# A nanobody at the helix and strand surface of KaiB

The starting design is a 116-residue nanobody that lies across a helix, a strand and nearby loops of its target, the circadian clock protein KaiB. Nothing here has been tested at the bench, so all structures and effects on binding are computed predictions.

Target sequence: MTADALSLRLYVAGDGPNSREAIANLEAIRRDYLAVPCEVEIIDVFETPQRALEEGVLLTPMLVVERAGSREMIVGSLSEPGRVLARIGLGRGAGP

Starting nanobody: QVQLQESGGGLVQPGGSLRLSCAASGDIRSLFSMGWYRQSPGKQRELVATIYGEITTNHVYSVKGRFTISRENAKNAWYLQMNSLKPEDTGVYYCHARDYSRVDSWGQGTQVTVSS

Modelled complex:
Amino acid sequence: MTADALSLRLYVAGDGPNSREAIANLEAIRRDYLAVPCEVEIIDVFETPQRALEEGVLLTPMLVVERAGSREMIVGSLSEPGRVLARIGLGRGAGP
Amino acid sequence: QVQLQESGGGLVQPGGSLRLSCAASGDIRSLFSMGWYRQSPGKQRELVATIYGEITTNHVYSVKGRFTISRENAKNAWYLQMNSLKPEDTGVYYCHARDYSRVDSWGQGTQVTVSS
């Protein structure tokens, strides 16, 4: 992993509707808009709670976006891909 | 509840490779998650890798880049390709699935031994 690599970690809480929606939307974002190398992970806080504690994740679903040692958190189910991509600086068809 | 059967374990030298297979008795497209756990003697079972839909996750830092989980819907199976094996990877590997009704299914386990 290089310091410039994009890393996406999606924290979910079990298999409820919000978790399912967030996973599906992340799949679509990765498939349709992201290029390699982008590391994408899904962490269920009920299965591996220590990872959520270590990252300070207090709400789920939560997407942690990490690039070049900086990190941003996006709460919710990622229902608006354009807004998510704009937040991570990878918007397709968004200006400029 | 699906029935799960592992195969592909065995004895291998350090640096070697193994591919574990998990065969399911039903359609794996209906599963919420599929994965692999491992357990060394005297230690707690640990989650190694998962699949949620199309997204795979390695949960053990020391296996990142060496192990790859994958699925094959047509065969109702998923796999763990284990490369660059180290003695610390020795243990019993269990496949696991959870459906959308929160029912867990487990295989019986397959032994992986990495020894020089």

Numbering is sequential along each chain, not by an antibody scheme. The nanobody's CDR2 spans the site: Tyr52 and Ile55 cover hydrophobic residues on the helix and strand, while Thr57 hydrogen-bonds to the strand's backbone. Phe32 in CDR1 rests against target Gly14, Asp15 and Ile23. In CDR3, Tyr100 meets target Arg20, and Arg98 and Arg102 pair with target Glu47 and Asp15, respectively.

Each step makes substitutions in the nanobody and is compared with the current lead, the best design so far.

## The hydrophobic contacts of CDR1 and CDR2

Step 1. What does Phe32His/Ile55Tyr do?

Result: Predicted binding is greatly reduced, and no reliable complex emerges. In the lead, Phe32 touches target Ile23, and Ile55 nestles among target Leu26, Glu27, Val40, Glu41 and Ile42. Histidine may be too polar or tyrosine too bulky, but their effects cannot be separated.

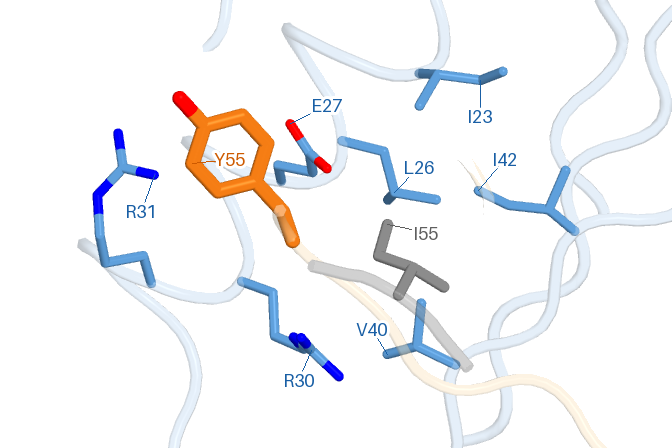
Ile55Tyr overlaid on the lead's pose near target Leu26, Val40 and Ile42, with the old side chain gray, the new one orange and target residues blue. Throughout, dashed lines are the polar contacts of just the one model drawn; a bond that most other predictions lack is treated as absent in the text.

Step 2. How does Tyr52Trp/Asn58Lys fare?

Result: The predicted effect is strongly negative, with no dependable pose. Tyr52 normally lies against target Ile23 and Ile42, while Asn58 only grazes target Glu41 and Arg51. Either the larger ring or the added charge could be responsible.

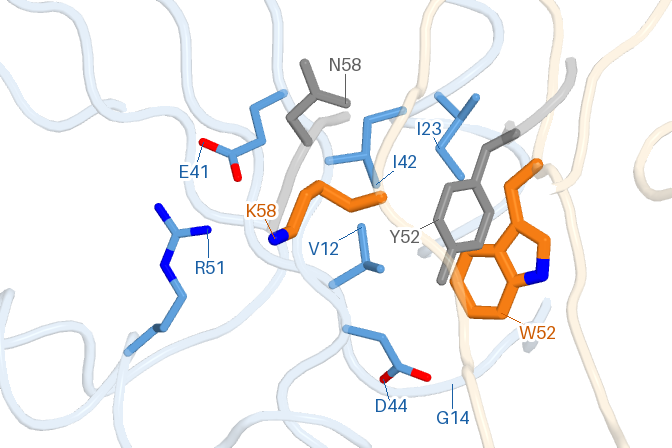
Tyr52Trp/Asn58Lys with target Ile23, Glu41, Ile42 and Arg51.

Step 3. What follows from Ile55Asn/Asn58Glu?

Result: The pair is predicted to be highly deleterious, and the nanobody's placement becomes uncertain. Asparagine offers a polar amide where isoleucine covers target Leu26, Val40 and Ile42, and glutamate adds negative charge near target Glu41. Both are plausible causes.

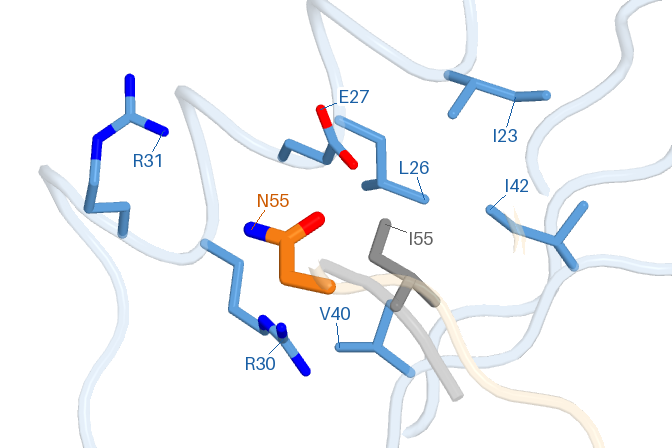
Ile55Asn superimposed on the lead's pose beside target Leu26, Val40 and Ile42.

Step 4. What is the effect of Phe32Thr?

Result: Predicted binding is sharply reduced, again without a trustworthy pose. This single substitution shows that position 32 matters. Threonine is probably too short to replace the ring's packing against target Gly14, Asp15 and Ile23.

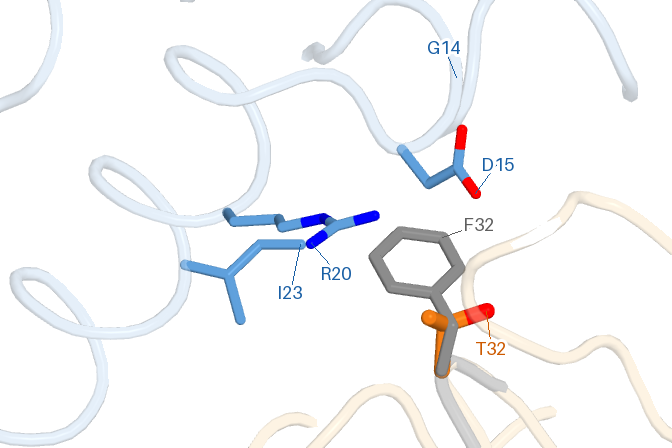
Phe32Thr placed on the lead's pose near target Gly14, Asp15 and Ile23.

## CDR3 and the strand-facing part of CDR2

Step 5. What happens with Met34Leu/Arg98Lys?

Result: Predicted binding is essentially unchanged, and the starting design remains the lead. Position 34 in CDR1 has no lasting target contact as either residue. In CDR3, Arg98's salt bridge to target Glu47 disappears and lysine finds no steady partner, which suggests that this bridge is dispensable.

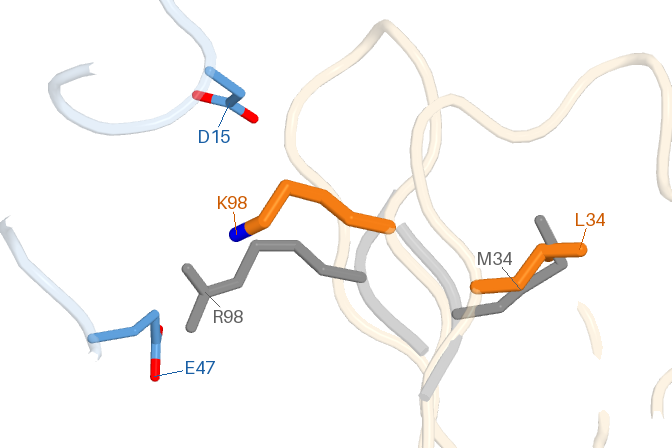
Met34Leu/Arg98Lys with target Asp15 and Glu47.

Step 6. How does the design respond to Thr56Tyr?

Result: The substitution is predicted to be very deleterious, leaving no convincing complex. Thr56 only brushes target Val40, so lost contacts explain little. A large ring between Ile55 and Thr57 may disturb the shape or seating of CDR2.

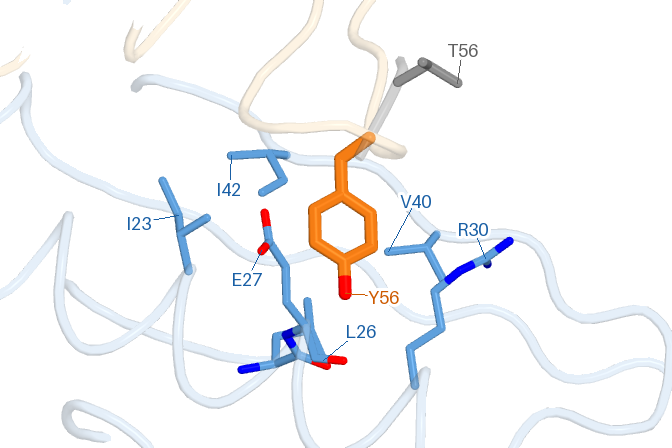
Thr56Tyr near target Leu26, Arg30 and Val40.

Step 7. What does Arg98Lys do on its own?

Result: The predicted effect is positive, and this variant becomes the current lead. Position 98 trades its salt bridge with target Glu47 for packing against target Asp15. Lysine keeps the positive charge with a smaller tip, which may suit that acidic loop. Met34Leu may have masked the benefit in step 5, though the contacts do not show how.

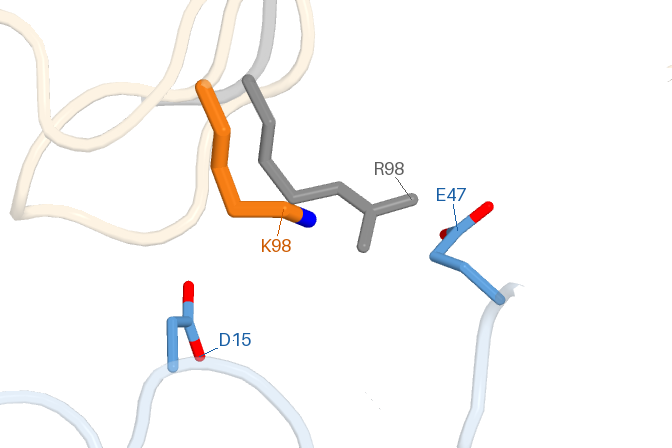
Arg98Lys with target Asp15 and Glu47.

Step 8. What comes of Thr57Ser?

Result: Predicted binding is much reduced. Serine retains both the packing against target Glu41 and the hydrogen bond to the backbone of target Ile42. Elsewhere, however, Ile55 loses contact with target Glu41, and Tyr100 loses its backbone hydrogen bond to target Arg20. Threonine's methyl group may steady the loop and thereby the wider interface.

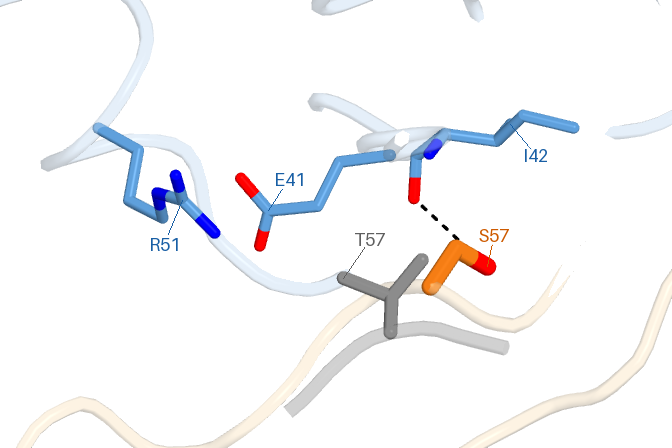
Thr57Ser beside target Glu41, Ile42 and Arg51.

Step 9. How does Tyr100Arg compare with the current lead?

Result: The predicted effect is negative. Tyrosine packs against target Arg20 and makes a backbone hydrogen bond to it. Arginine instead forms a salt bridge with target Asp15, while bringing positive charge close to Arg20. The nanobody's Lys98 shifts from target Asp15 to Glu47, and its Arg102 stops packing against Asp15. Repulsion and rearrangement appear to outweigh the new bridge.

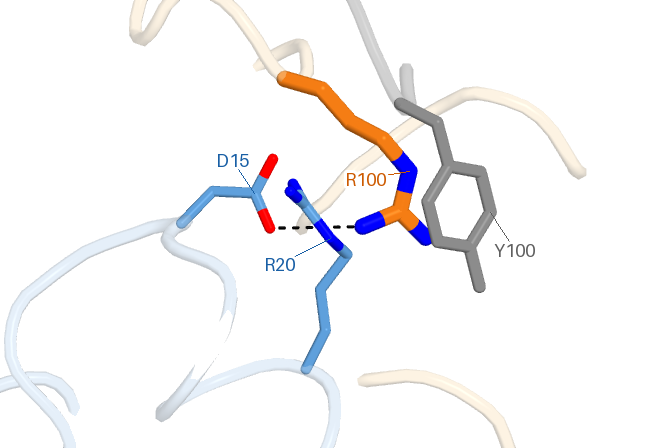
Tyr100Arg with target Asp15 and Arg20.

## CDR2 and its CDR1 neighbors

Step 10. What does Asn58Lys do by itself?

Result: It is predicted to be severely deleterious, with no well-defined pose. It could therefore account for step 2, leaving Tyr52Trp unresolved. Asparagine's faint contacts with target Glu41 and Arg51 do not explain so large an effect, although a lysine might be repelled by Arg51.

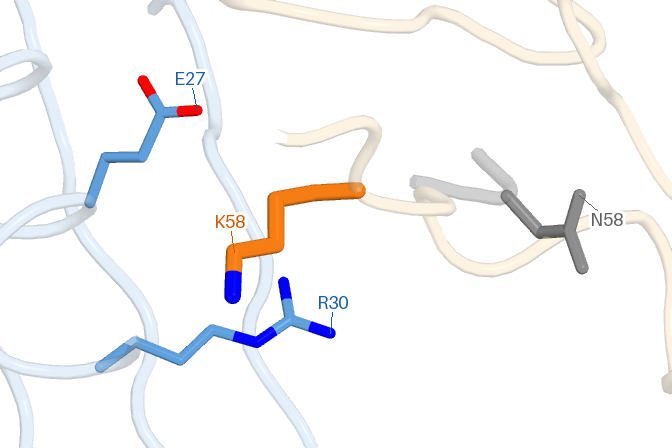
Asn58Lys overlaid on the lead's pose, with target Glu27 and Arg30.

Step 11. What is the outcome of Tyr52Arg?

Result: Predicted binding is heavily reduced. Arginine still touches target Ile42 and gains a salt bridge to target Glu47, but it gives up tyrosine's contact with target Ile23. The nanobody's framework Tyr37 also loses its hydrogen bond to Glu47. The new ion pair seems a poor exchange for a ring that covers two isoleucines.

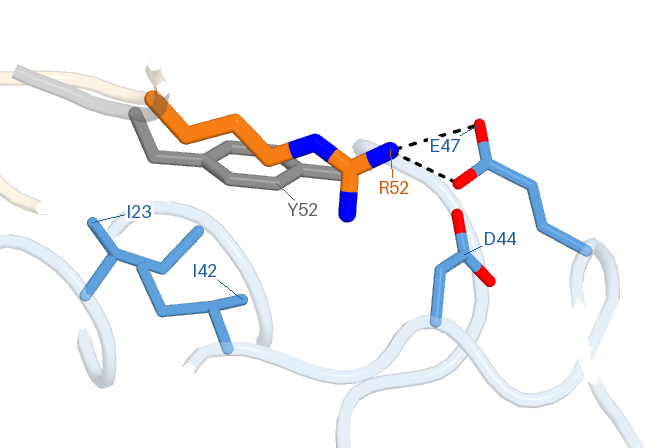
Tyr52Arg among target Ile23, Ile42, Asp44 and Glu47.

Step 12. What does Phe32His/Tyr100Ala bring?

Result: The predicted effect is negative and large. In the current lead, Phe32 packs against target Asp15, Arg20 and Ile23; histidine keeps only the first two. Alanine at 100 hardly reaches target Arg20, losing tyrosine's packing and backbone hydrogen bond. Either loss could drive the result.

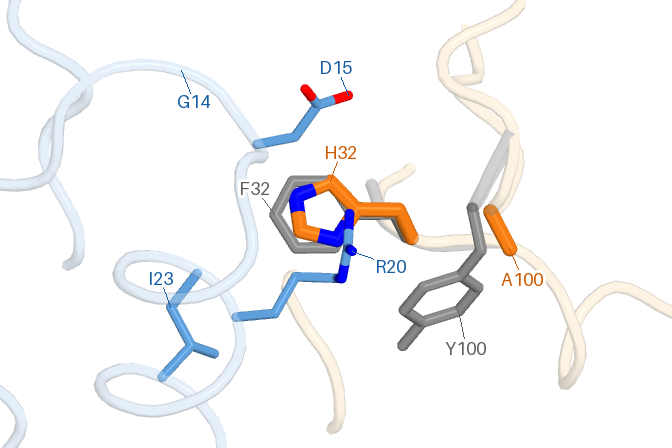
Phe32His/Tyr100Ala with target Asp15, Arg20 and Ile23.

Step 13. What happens with Ser33Arg?

Result: The substitution is predicted to be beneficial and joins Arg98Lys in the current lead. Serine has no stable target contact, whereas arginine reaches target Glu47 and forms a salt bridge. Unlike the bridge in step 11, this one comes from a previously idle position, which probably explains why it helps.

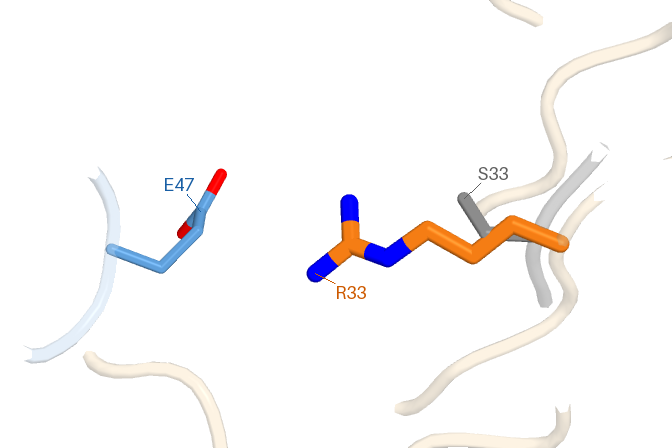
Ser33Arg with target Glu47.

## Around the target's Asp15 and Glu47 loops

Step 14. How does Lys98His fare?

Result: Predicted binding is greatly reduced, and the pose is no longer reliable. In the current lead, Lys98 both packs against target Asp15 and forms a salt bridge with it. Histidine is shorter and mostly uncharged at neutral pH, so it likely cannot fill that role.

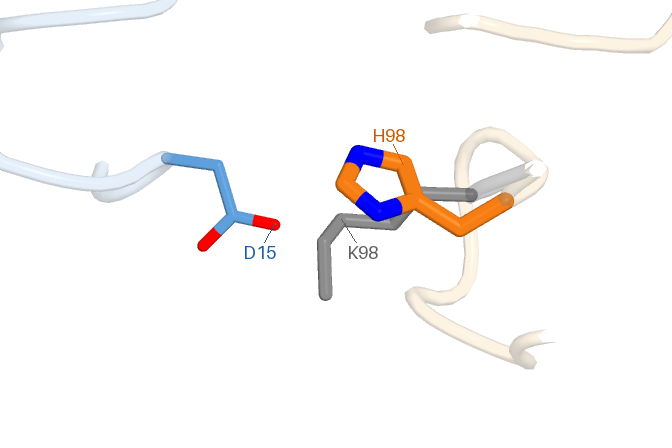
Lys98His with target Asp15.

Step 15. What follows from Tyr100Leu/Arg102Gly?

Result: Predicted binding is improved, and both substitutions are carried into the current lead. Leucine preserves the backbone hydrogen bond to target Arg20, which needs no aromatic ring. Glycine gives up Arg102's packing and salt bridge with target Asp15, but also removes a positive charge near target Arg20. Relief of that repulsion may contribute, although neither substitution is tested alone.

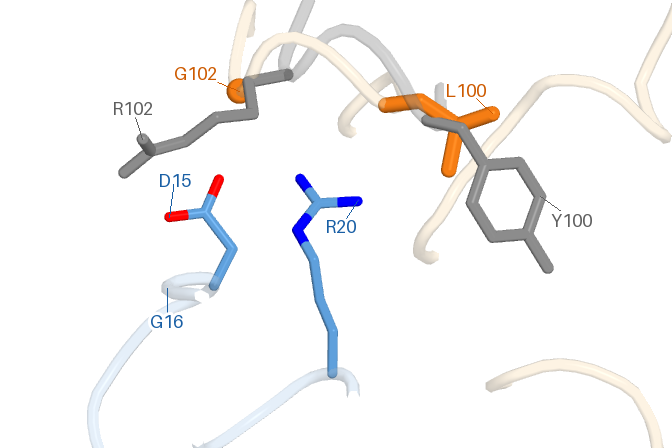
Tyr100Leu/Arg102Gly near target Asp15, Gly16 and Arg20.

Step 16. What is the effect of Thr50Ala?

Result: It is predicted to be strongly deleterious. Thr50 in CDR2 makes only glancing contact with target Ile42, and alanine makes no consistent contact. That small loss does not explain the outcome; threonine may help support neighboring nanobody side chains.

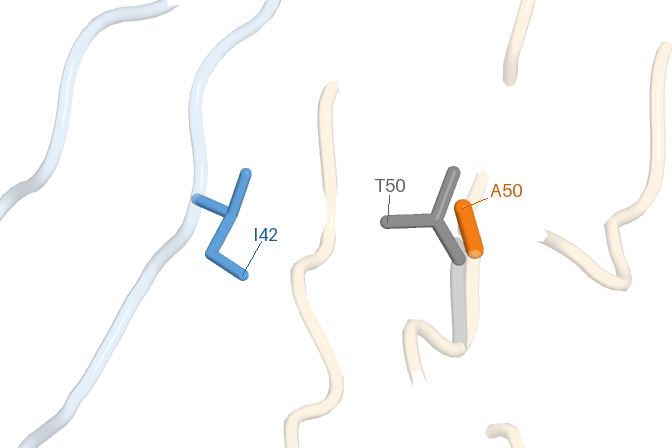
Thr50Ala with target Ile42.

Step 17. How does Phe32Asp/Arg33Lys compare?

Result: The predicted effect is strongly negative, so the lead is kept. Lysine maintains the salt bridge to target Glu47. Aspartate forms one with target Arg20 but loses phenylalanine's packing against target Asp15, Arg20 and Ile23. Given step 4, the missing ring is the likelier cause, though a contribution from Arg33Lys cannot be excluded.

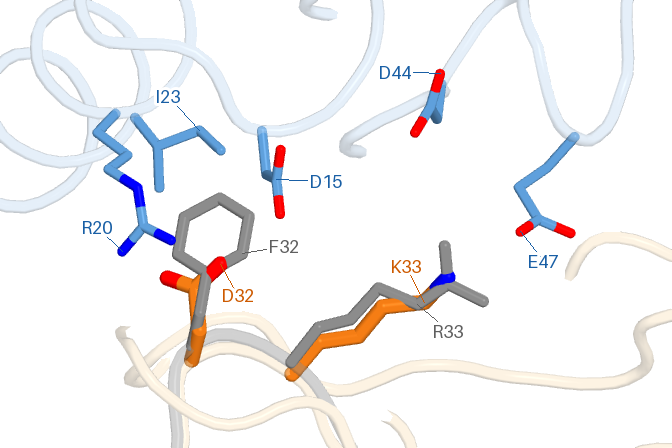
Phe32Asp/Arg33Lys with target Asp15, Arg20, Ile23 and Glu47.

## The complete interface

The best design overall comes from step 15 and carries Ser33Arg/Arg98Lys/Tyr100Leu/Arg102Gly. Its predicted binding is greatly improved over the start, and its interface is modelled with confidence.

Final nanobody: QVQLQESGGGLVQPGGSLRLSCAASGDIRSLFRMGWYRQSPGKQRELVATIYGEITTNHVYSVKGRFTISRENAKNAWYLQMNSLKPEDTGVYYCHAKDLSGVDSWGQGTQVTVSS

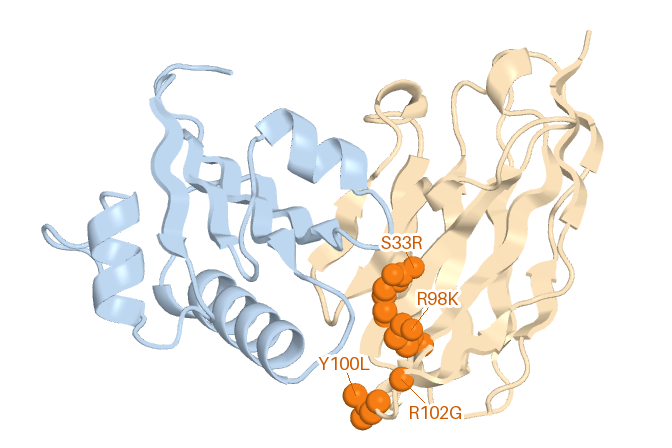
The whole final complex, with the target pale blue, the nanobody pale orange and the side chains that differ from the start as orange spheres.

## What KaiB wants from a binder

The predictions favor a hydrophobic center: the nanobody's Phe32 and Tyr52 over target Ile23, and Tyr52 and Ile55 against target Ile42. Ile55 also covers target Leu26 and Val40, though it is never substituted alone. Along the strand they favor threonine at 57, bonded to the target backbone, and the original Thr50, Thr56 and Asn58 despite their light contacts.

Around this center they favor positive side chains facing the acidic loops, with Arg33 at target Glu47 and Lys98 at target Asp15. The framework adds Tyr37 and Leu47 against target Glu47, and Lys64 paired with target Glu39. Near target Arg20, the preferred combination is an uncharged Leu100 that keeps the backbone hydrogen bond, together with Gly102.

The predictions argue against small or polar replacements for Phe32, a bulky ring at 56, lysine at 58, histidine at 98 and extra positive charge beside target Arg20. New salt bridges are favored where they add to the existing packing, and disfavored where they replace it.